The target was an archaeal transcription factor TFIIB cyclin-like domain-containing protein.

Target sequence: MTKEVEIKELKRTIRLVARTLGAHHITGPEEYFEKFHSDLGLPPVVLGNVRGIWDLVKDDLSWQGKKPSGIAGVLLYKSSQDSSSPRTQSDVCKVAGISEVTLRGLLKILNRMLETSSGQ

Starting nanobody (VHH), numbered sequentially along the chain: QVQLVESGGGLVQSGDSLRLSCTASGRTFIINSGGWYRQAPGKRRELVADITYKGDPNYADSVKGRFTISRDNTKDTVYLQMNSLKPEDTAVYYCNAFMLRSAKWYWGKGTQVTVSS

Computed backbone of the complex, before any changes:
Amino acid sequence: MTKEVEIKELKRTIRLVARTLGAHHITGPEEYFEKFHSDLGLPPVVLGNVRGIWDLVKDDLSWQGKKPSGIAGVLLYKSSQDSSSPRTQSDVCKVAGISEVTLRGLLKILNRMLETSSGQ
Amino acid sequence: QVQLVESGGGLVQSGDSLRLSCTASGRTFIINSGGWYRQAPGKRRELVADITYKGDPNYADSVKGRFTISRDNTKDTVYLQMNSLKPEDTAVYYCNAFMLRSAKWYWGKGTQVTVSS
């Protein structure tokens, strides 16, 4: 097992243990989903898609240190693309309170995670 | 490559029923959510119905009580049961669906529904 794989498994275990013990109450991106969805005026189905993507990717350690509001923003942005009501990066950045550079960085992280999940 | 294929459209009379199907083809995909839109000549595409990943439907006011959306994930298919059809329902009907594997929306090419009086 490579050192990178061992570190990834360790980080996953630490997160699971912390959640199990209830040692940390951490505001997650899901606390922003409904507000940002409403502020963007997106269809109800987009909210469900955001929750579905989050369930696939929420345990990845790459989210450590990222603002929960930014993560919610990128999930909403990704879920709206090619829909009946697509939103621009600028629209999402205004609602989520992040820069477009930050959004694009989060989008790279998200796309990498989705590629890995779909490959499993 | 994911493709959505609509079927079940056609010419019917006022008061008739039709059932539209929208099936994802290609590699195994899971439709997370789906919807039906329609576009009459000279008008904008409008939402008819959609269904969330939890199975919660939503309908346009003009079709409530007459149309029912449903999903069958074992067949990667979204259905629209259209009862008590009216001439005003005449349009090209498009499905769309969000696929979790790609985290993208896909659109079908549309199927014509024509309701004569």

All structures and binding effects were computed with a model rather than measured.

## Round 1: S33R/A103I

S33R in the nanobody's CDR1 was paired with A103I in CDR3, and the predicted effect was strongly negative. In the starting design, S33 hydrogen-bonded to target N49, while A103 nestled against target I53, K78 and L114. The variant could not be placed reliably on the target, so its contacts were unknown. Both replacements put a larger side chain where a small one had fitted, making crowding a plausible cause, though either could have been responsible. The starting design remained the parent sequence.

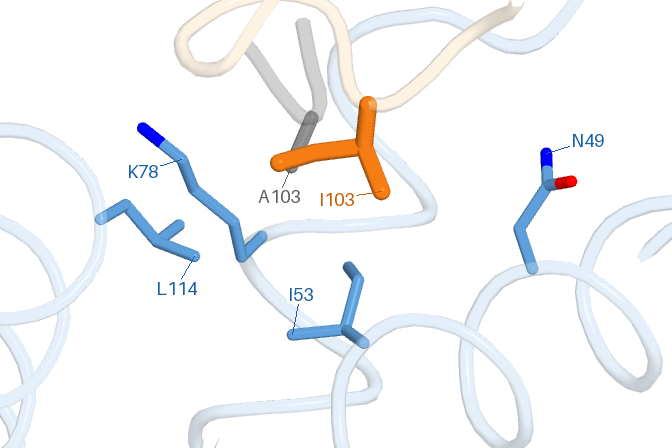
A103I, with the old side chain in gray, the new one in orange, and target N49, I53, K78 and L114 in blue. These views use one predicted model apiece and draw its polar contacts as dashes; the text goes by what most predictions agree on, which may be fewer bonds.

## Round 2: F98M

The CDR3 replacement F98M ranked lower than the parent sequence and was dropped. The phenylalanine had rested against N49, I53 and S79, all in target helices. No dependable binding geometry emerged for the methionine variant. Methionine is hydrophobic but flexible, and probably made a poor substitute for a broad, rigid ring.

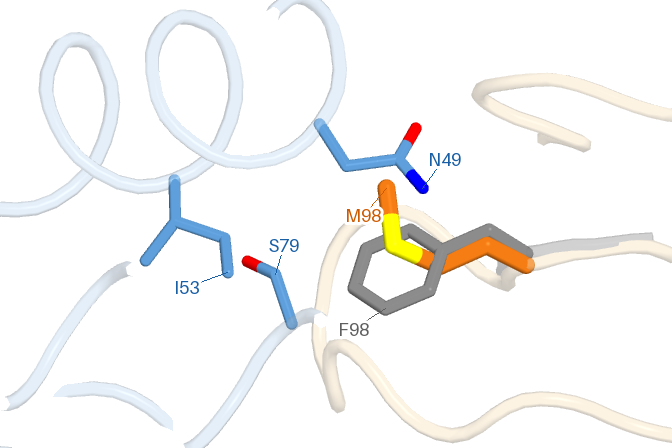
F98M, overlaid on the parent sequence's pose, with target N49, I53 and S79.

## Round 3: L100D

L100D, also in CDR3, was computed to be unfavorable and was not kept. Leucine had covered G52, I53 and L56, a nonpolar stretch of target helix. Where the aspartate would sit was uncertain, but burying a negative charge on that patch would be expected to cost hydration with little in return.

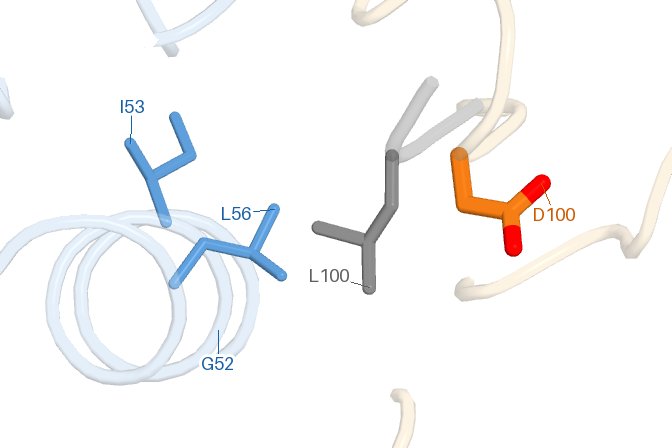
L100D, overlaid on the parent sequence's pose, with target G52, I53 and L56.

## Round 4: F98G/R101H

With the CDR3 pair F98G/R101H, the design ranked far lower and was discarded. Glycine removed the ring that had met target N49, I53 and S79, whereas R101 had only grazed target L114 and S118. The new complex was too uncertain to interpret. Round 2 made the missing ring the likelier cause, although the two replacements were not separated.

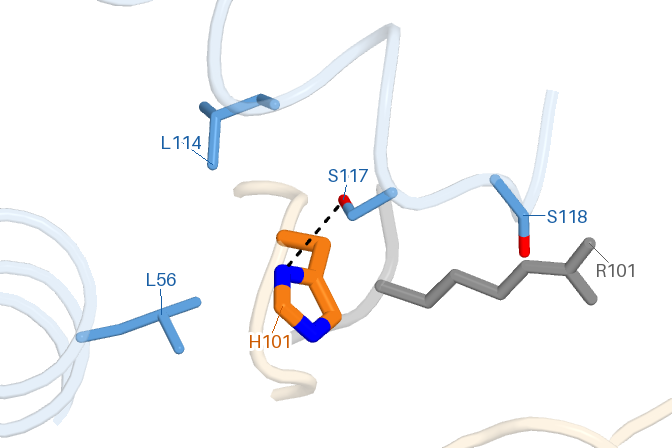
R101H beside target L56, L114, S117 and S118.

## Round 5: L100Y

The predicted effect of L100Y was neutral, leaving the parent sequence in place. Leucine had contacted target G52, I53 and L56. Tyrosine instead lay against target N49 and G52 and hydrogen-bonded to the backbone of G48. Meanwhile, binder N32 lost its hydrogen bond to target N49, and binder Y53 lost its packing against target G48. The gains and losses may have roughly cancelled.

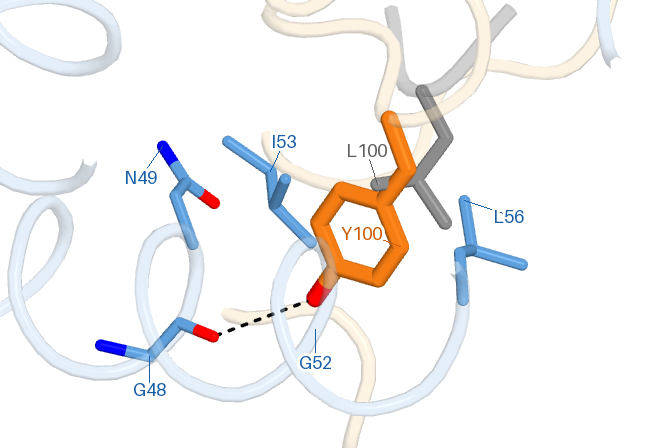
L100Y with target G48, N49, G52, I53 and L56.

## Round 6: D50M

In CDR2, D50M had a negative predicted effect and was set aside. Aspartate had sat against target V45, so a hydrophobic replacement might have seemed a natural match. However, the model found no convincing placement for the variant, and that original contact did not explain the preference for aspartate.

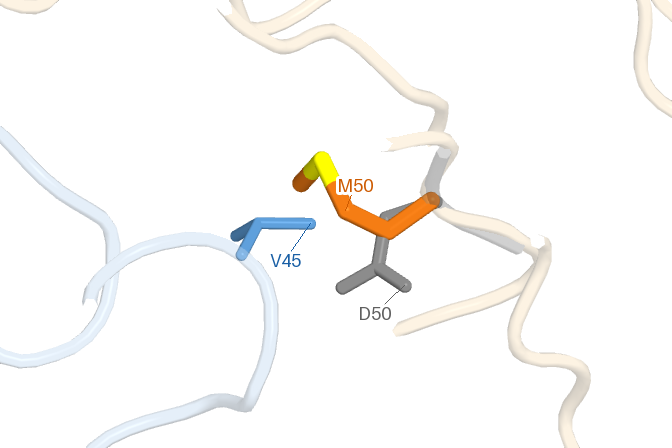
D50M, overlaid on the parent sequence's pose, with target V45.

## Round 7: F98L

F98L was computed to be strongly unfavorable, so phenylalanine stayed. The variant gave no trustworthy picture of what replaced the ring's contacts with target N49, I53 and S79. Leucine is nonpolar, but shorter and branched. Together with F98M, this suggested that the site needed the reach or flat shape of the ring as well as its hydrophobicity.

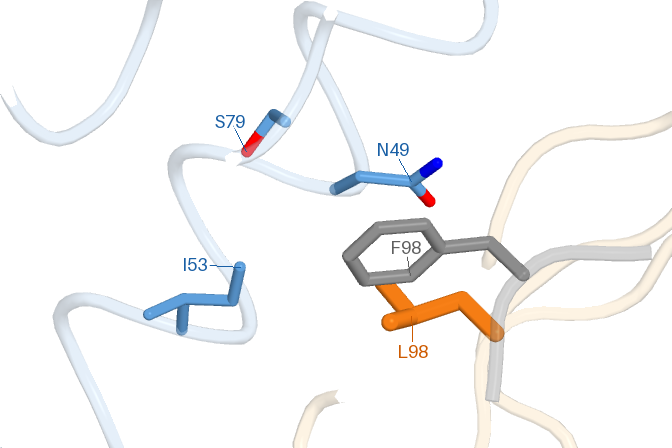
F98L among target N49, I53 and S79.

## Round 8: D50M/L100Q

The combination D50M/L100Q ranked lower and went no further. It altered the side chains facing target V45 and the target's G52, I53 and L56 patch, and the resulting arrangement was unresolved. Glutamine's polar amide may have suited that patch poorly, but D50M had already been unfavorable alone, so no separate penalty could be assigned to L100Q.

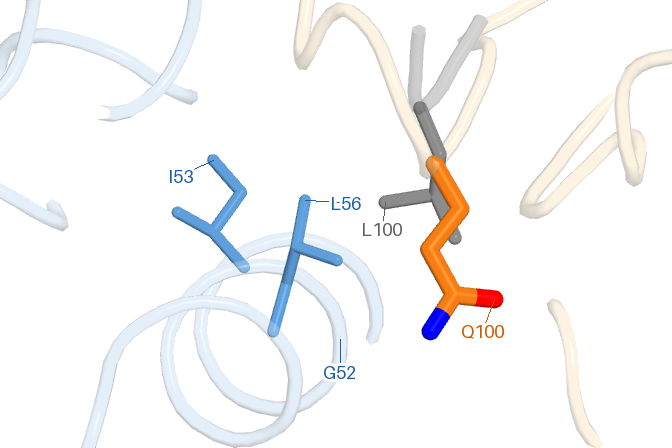
L100Q with target G52, I53 and L56.

## Round 9: T52D/M99A

T52D in CDR2 came with M99A in CDR3, and the predicted effect was positive. Binder position 52 only brushed target V45, whether threonine or aspartate, and neither methionine nor alanine at 99 made a lasting target contact. The contacts therefore did not explain the gain. A change in charge or loop shape was possible, but neither replacement could take the credit alone. Both entered the parent sequence.

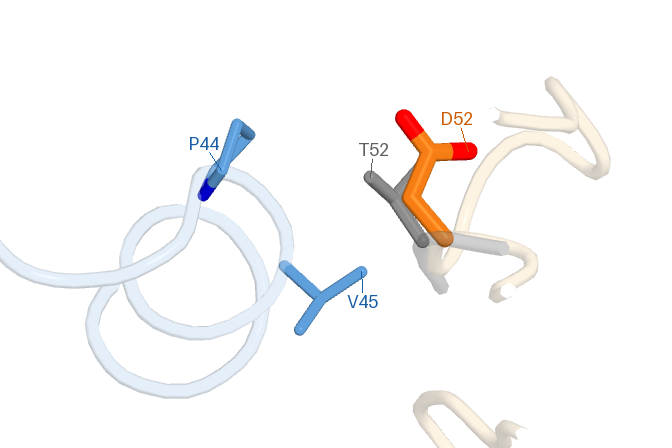
T52D near target P44 and V45.

## Round 10: Y53H

The CDR2 replacement Y53H ranked far higher and was carried forward. Histidine lay against target G48, just as tyrosine had, while binder L100 lost its contact with target L56. Glycine leaves the helix backbone exposed, and a smaller ring may have fitted that surface more comfortably. Still, the contacts offered little to account for so large a gain.

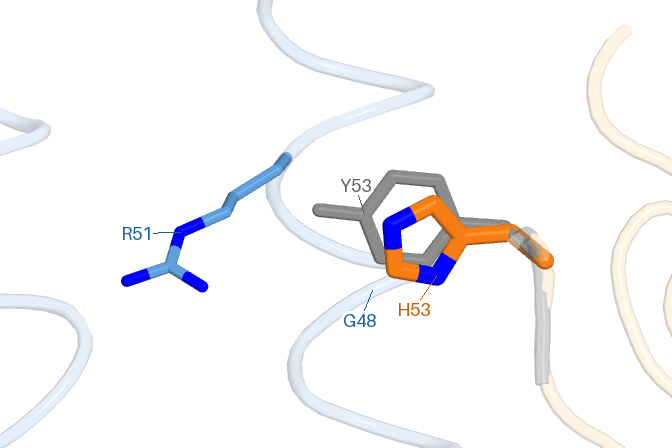
Y53H beside target G48 and R51.

## Round 11: D52N

D52N left the ranking essentially unchanged and was not adopted. In the parent sequence, D52 by now packed against target V45, whereas asparagine made only glancing contact. Binder L100 regained target L56, and binder H53 lost its packing with target G48. Since the neutral amide did about as well as the acid, a negative charge at 52 seemed unnecessary.

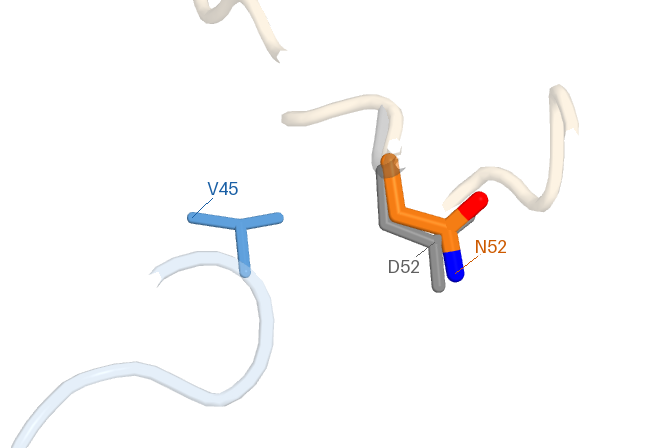
D52N next to target V45.

## Round 12: N32F

In CDR1, N32F was computed to be favorable and joined the parent sequence. Asparagine had hydrogen-bonded to target N49, and phenylalanine packed against that same residue instead. Binder S33 also lost a packing contact with target V45. A hydrogen bond that competes with water can be worth little, so the broad ring may have contributed more by covering the helix surface.

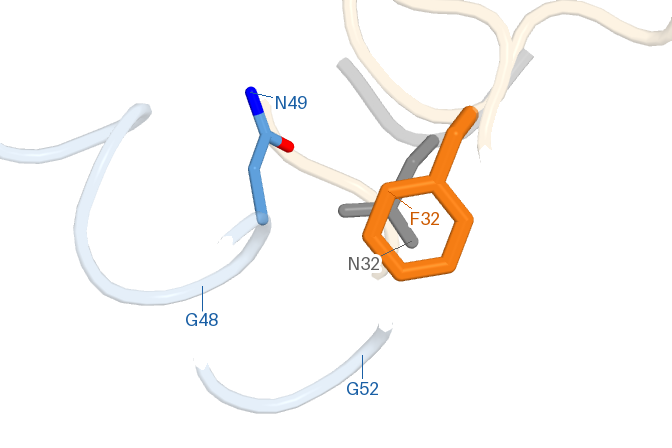
N32F with target G48, N49 and G52.

## Round 13: I51W

The CDR2 variant I51W ranked about level with the parent sequence, which was retained. Despite its bulk, tryptophan only skimmed target V45, as isoleucine had, suggesting that this position contributed little directly. Contacts between binder D50 and target V45, and between binder A103 and target L114, disappeared without an evident net cost.

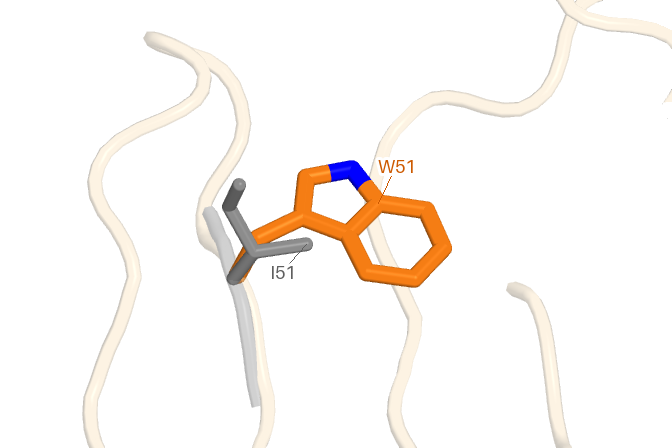
I51W, with no target residue close enough to be drawn.

## Round 14: D50E

For D50E, the computed effect was neutral, and aspartate was kept. Glutamate preserved the contact with target V45, and elsewhere binder R101 gained a hydrogen bond to the backbone of target S117. Set against D50M in an earlier parent sequence, this hinted that acidic or polar character mattered more at 50 than exact length.

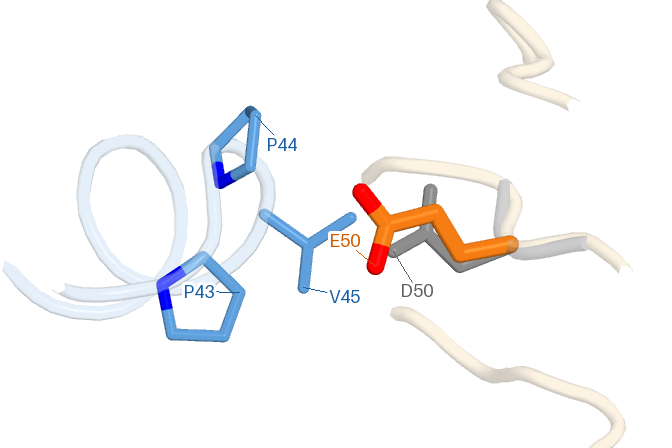
D50E near target P43, P44 and V45.

## Round 15: F32Q

F32Q had a negative predicted effect, so the parent sequence kept its phenylalanine. Glutamine still lay against target N49 and added a hydrogen bond to the backbone of target G48, while binder S33 recovered its packing with target V45. Both amides tried at 32 had thus formed hydrogen bonds yet ranked below phenylalanine, supporting the inference that a large nonpolar face was more useful there.

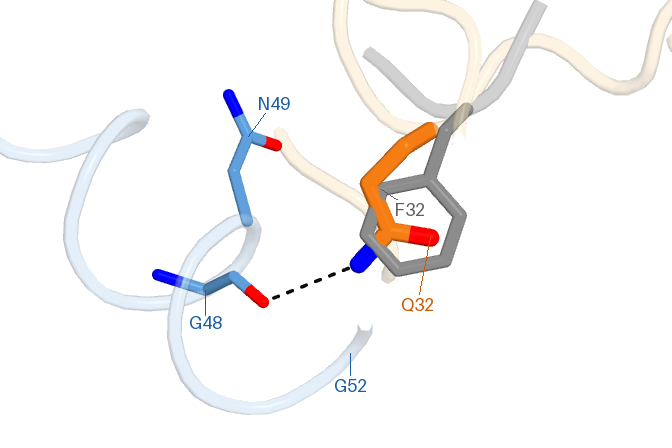
F32Q with target G48, N49 and G52.

## Round 16: W105N

The CDR3 replacement W105N made no appreciable difference to the ranking and was not carried forward. Tryptophan had contacted target V45, D82 and S83 and hydrogen-bonded to the backbone of S79. Asparagine gave up V45, kept the rest and added a hydrogen bond to the backbone of target Q81. Beside this polar loop, the extra bond may have offset the loss of the large ring.

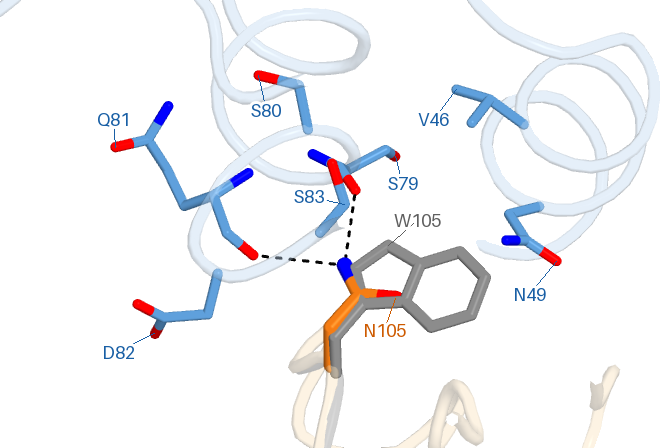
W105N with target V46, N49 and S79 through S83.

## Round 17: H53D

H53D was computed to be roughly neutral, and histidine stayed. Where histidine had rested on target G48, aspartate scarcely reached it. Close packing there thus appeared dispensable, and the gain in round 10 may have owed more to removing tyrosine's bulk than to anything specific to histidine.

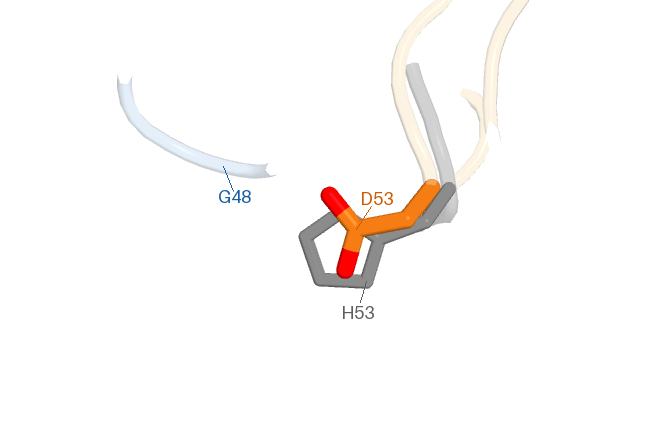
H53D near target G48.

## The final design and what the target favored

The best design was the one from round 12, carrying N32F/T52D/Y53H/M99A. It ranked far higher than the starting nanobody, and its interface was predicted with confidence.

Final sequence: QVQLVESGGGLVQSGDSLRLSCTASGRTFIIFSGGWYRQAPGKRRELVADIDHKGDPNYADSVKGRFTISRDNTKDTVYLQMNSLKPEDTAVYYCNAFALRSAKWYWGKGTQVTVSS

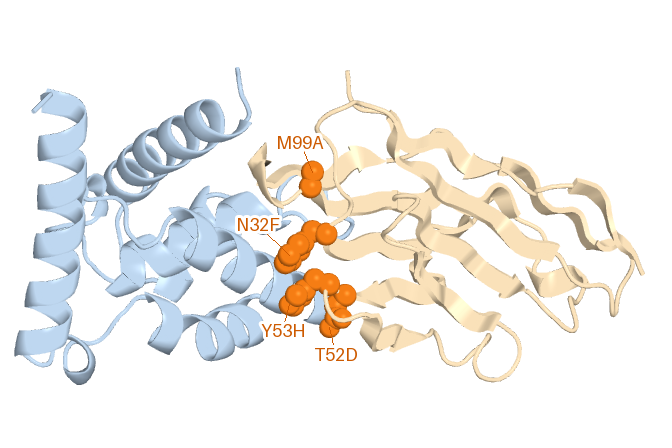
The whole final complex, with the target in pale blue, the binder in pale orange and the side chains of N32F/T52D/Y53H/M99A as orange spheres.

The predictions favored a binder that covered the target's helical surface around N49, G52 and I53 with aromatic and nonpolar side chains. Binder F98, against target N49 and I53, tolerated none of the replacements tried. Phenylalanine at 32, also against target N49, was preferred to either amide. Binder position 100 accepted leucine or tyrosine. The small S33, hydrogen-bonded to target N49, and A103, against target I53, K78 and L114, were best not enlarged together.

In CDR2, near target V45 and G48, the predictions favored polar side chains: aspartate or glutamate at 50, aspartate or asparagine at 52, and histidine or aspartate at 53. Alanine at 99 in CDR3 came with a gain, but its own part was never isolated.

Along the target's polar loop, binder position 105 worked about equally well as tryptophan or asparagine, both hydrogen-bonding to the backbone of nearby target S79. The binder's framework added hydrogen bonds from Y37 to target S84 and from W107 to the backbone of target D82, though neither position was varied.

The choices to avoid, as far as predicted binding went, were losing the ring at 98, aspartate at 100, methionine at 50, and a return to tyrosine at 53 or an amide at 32.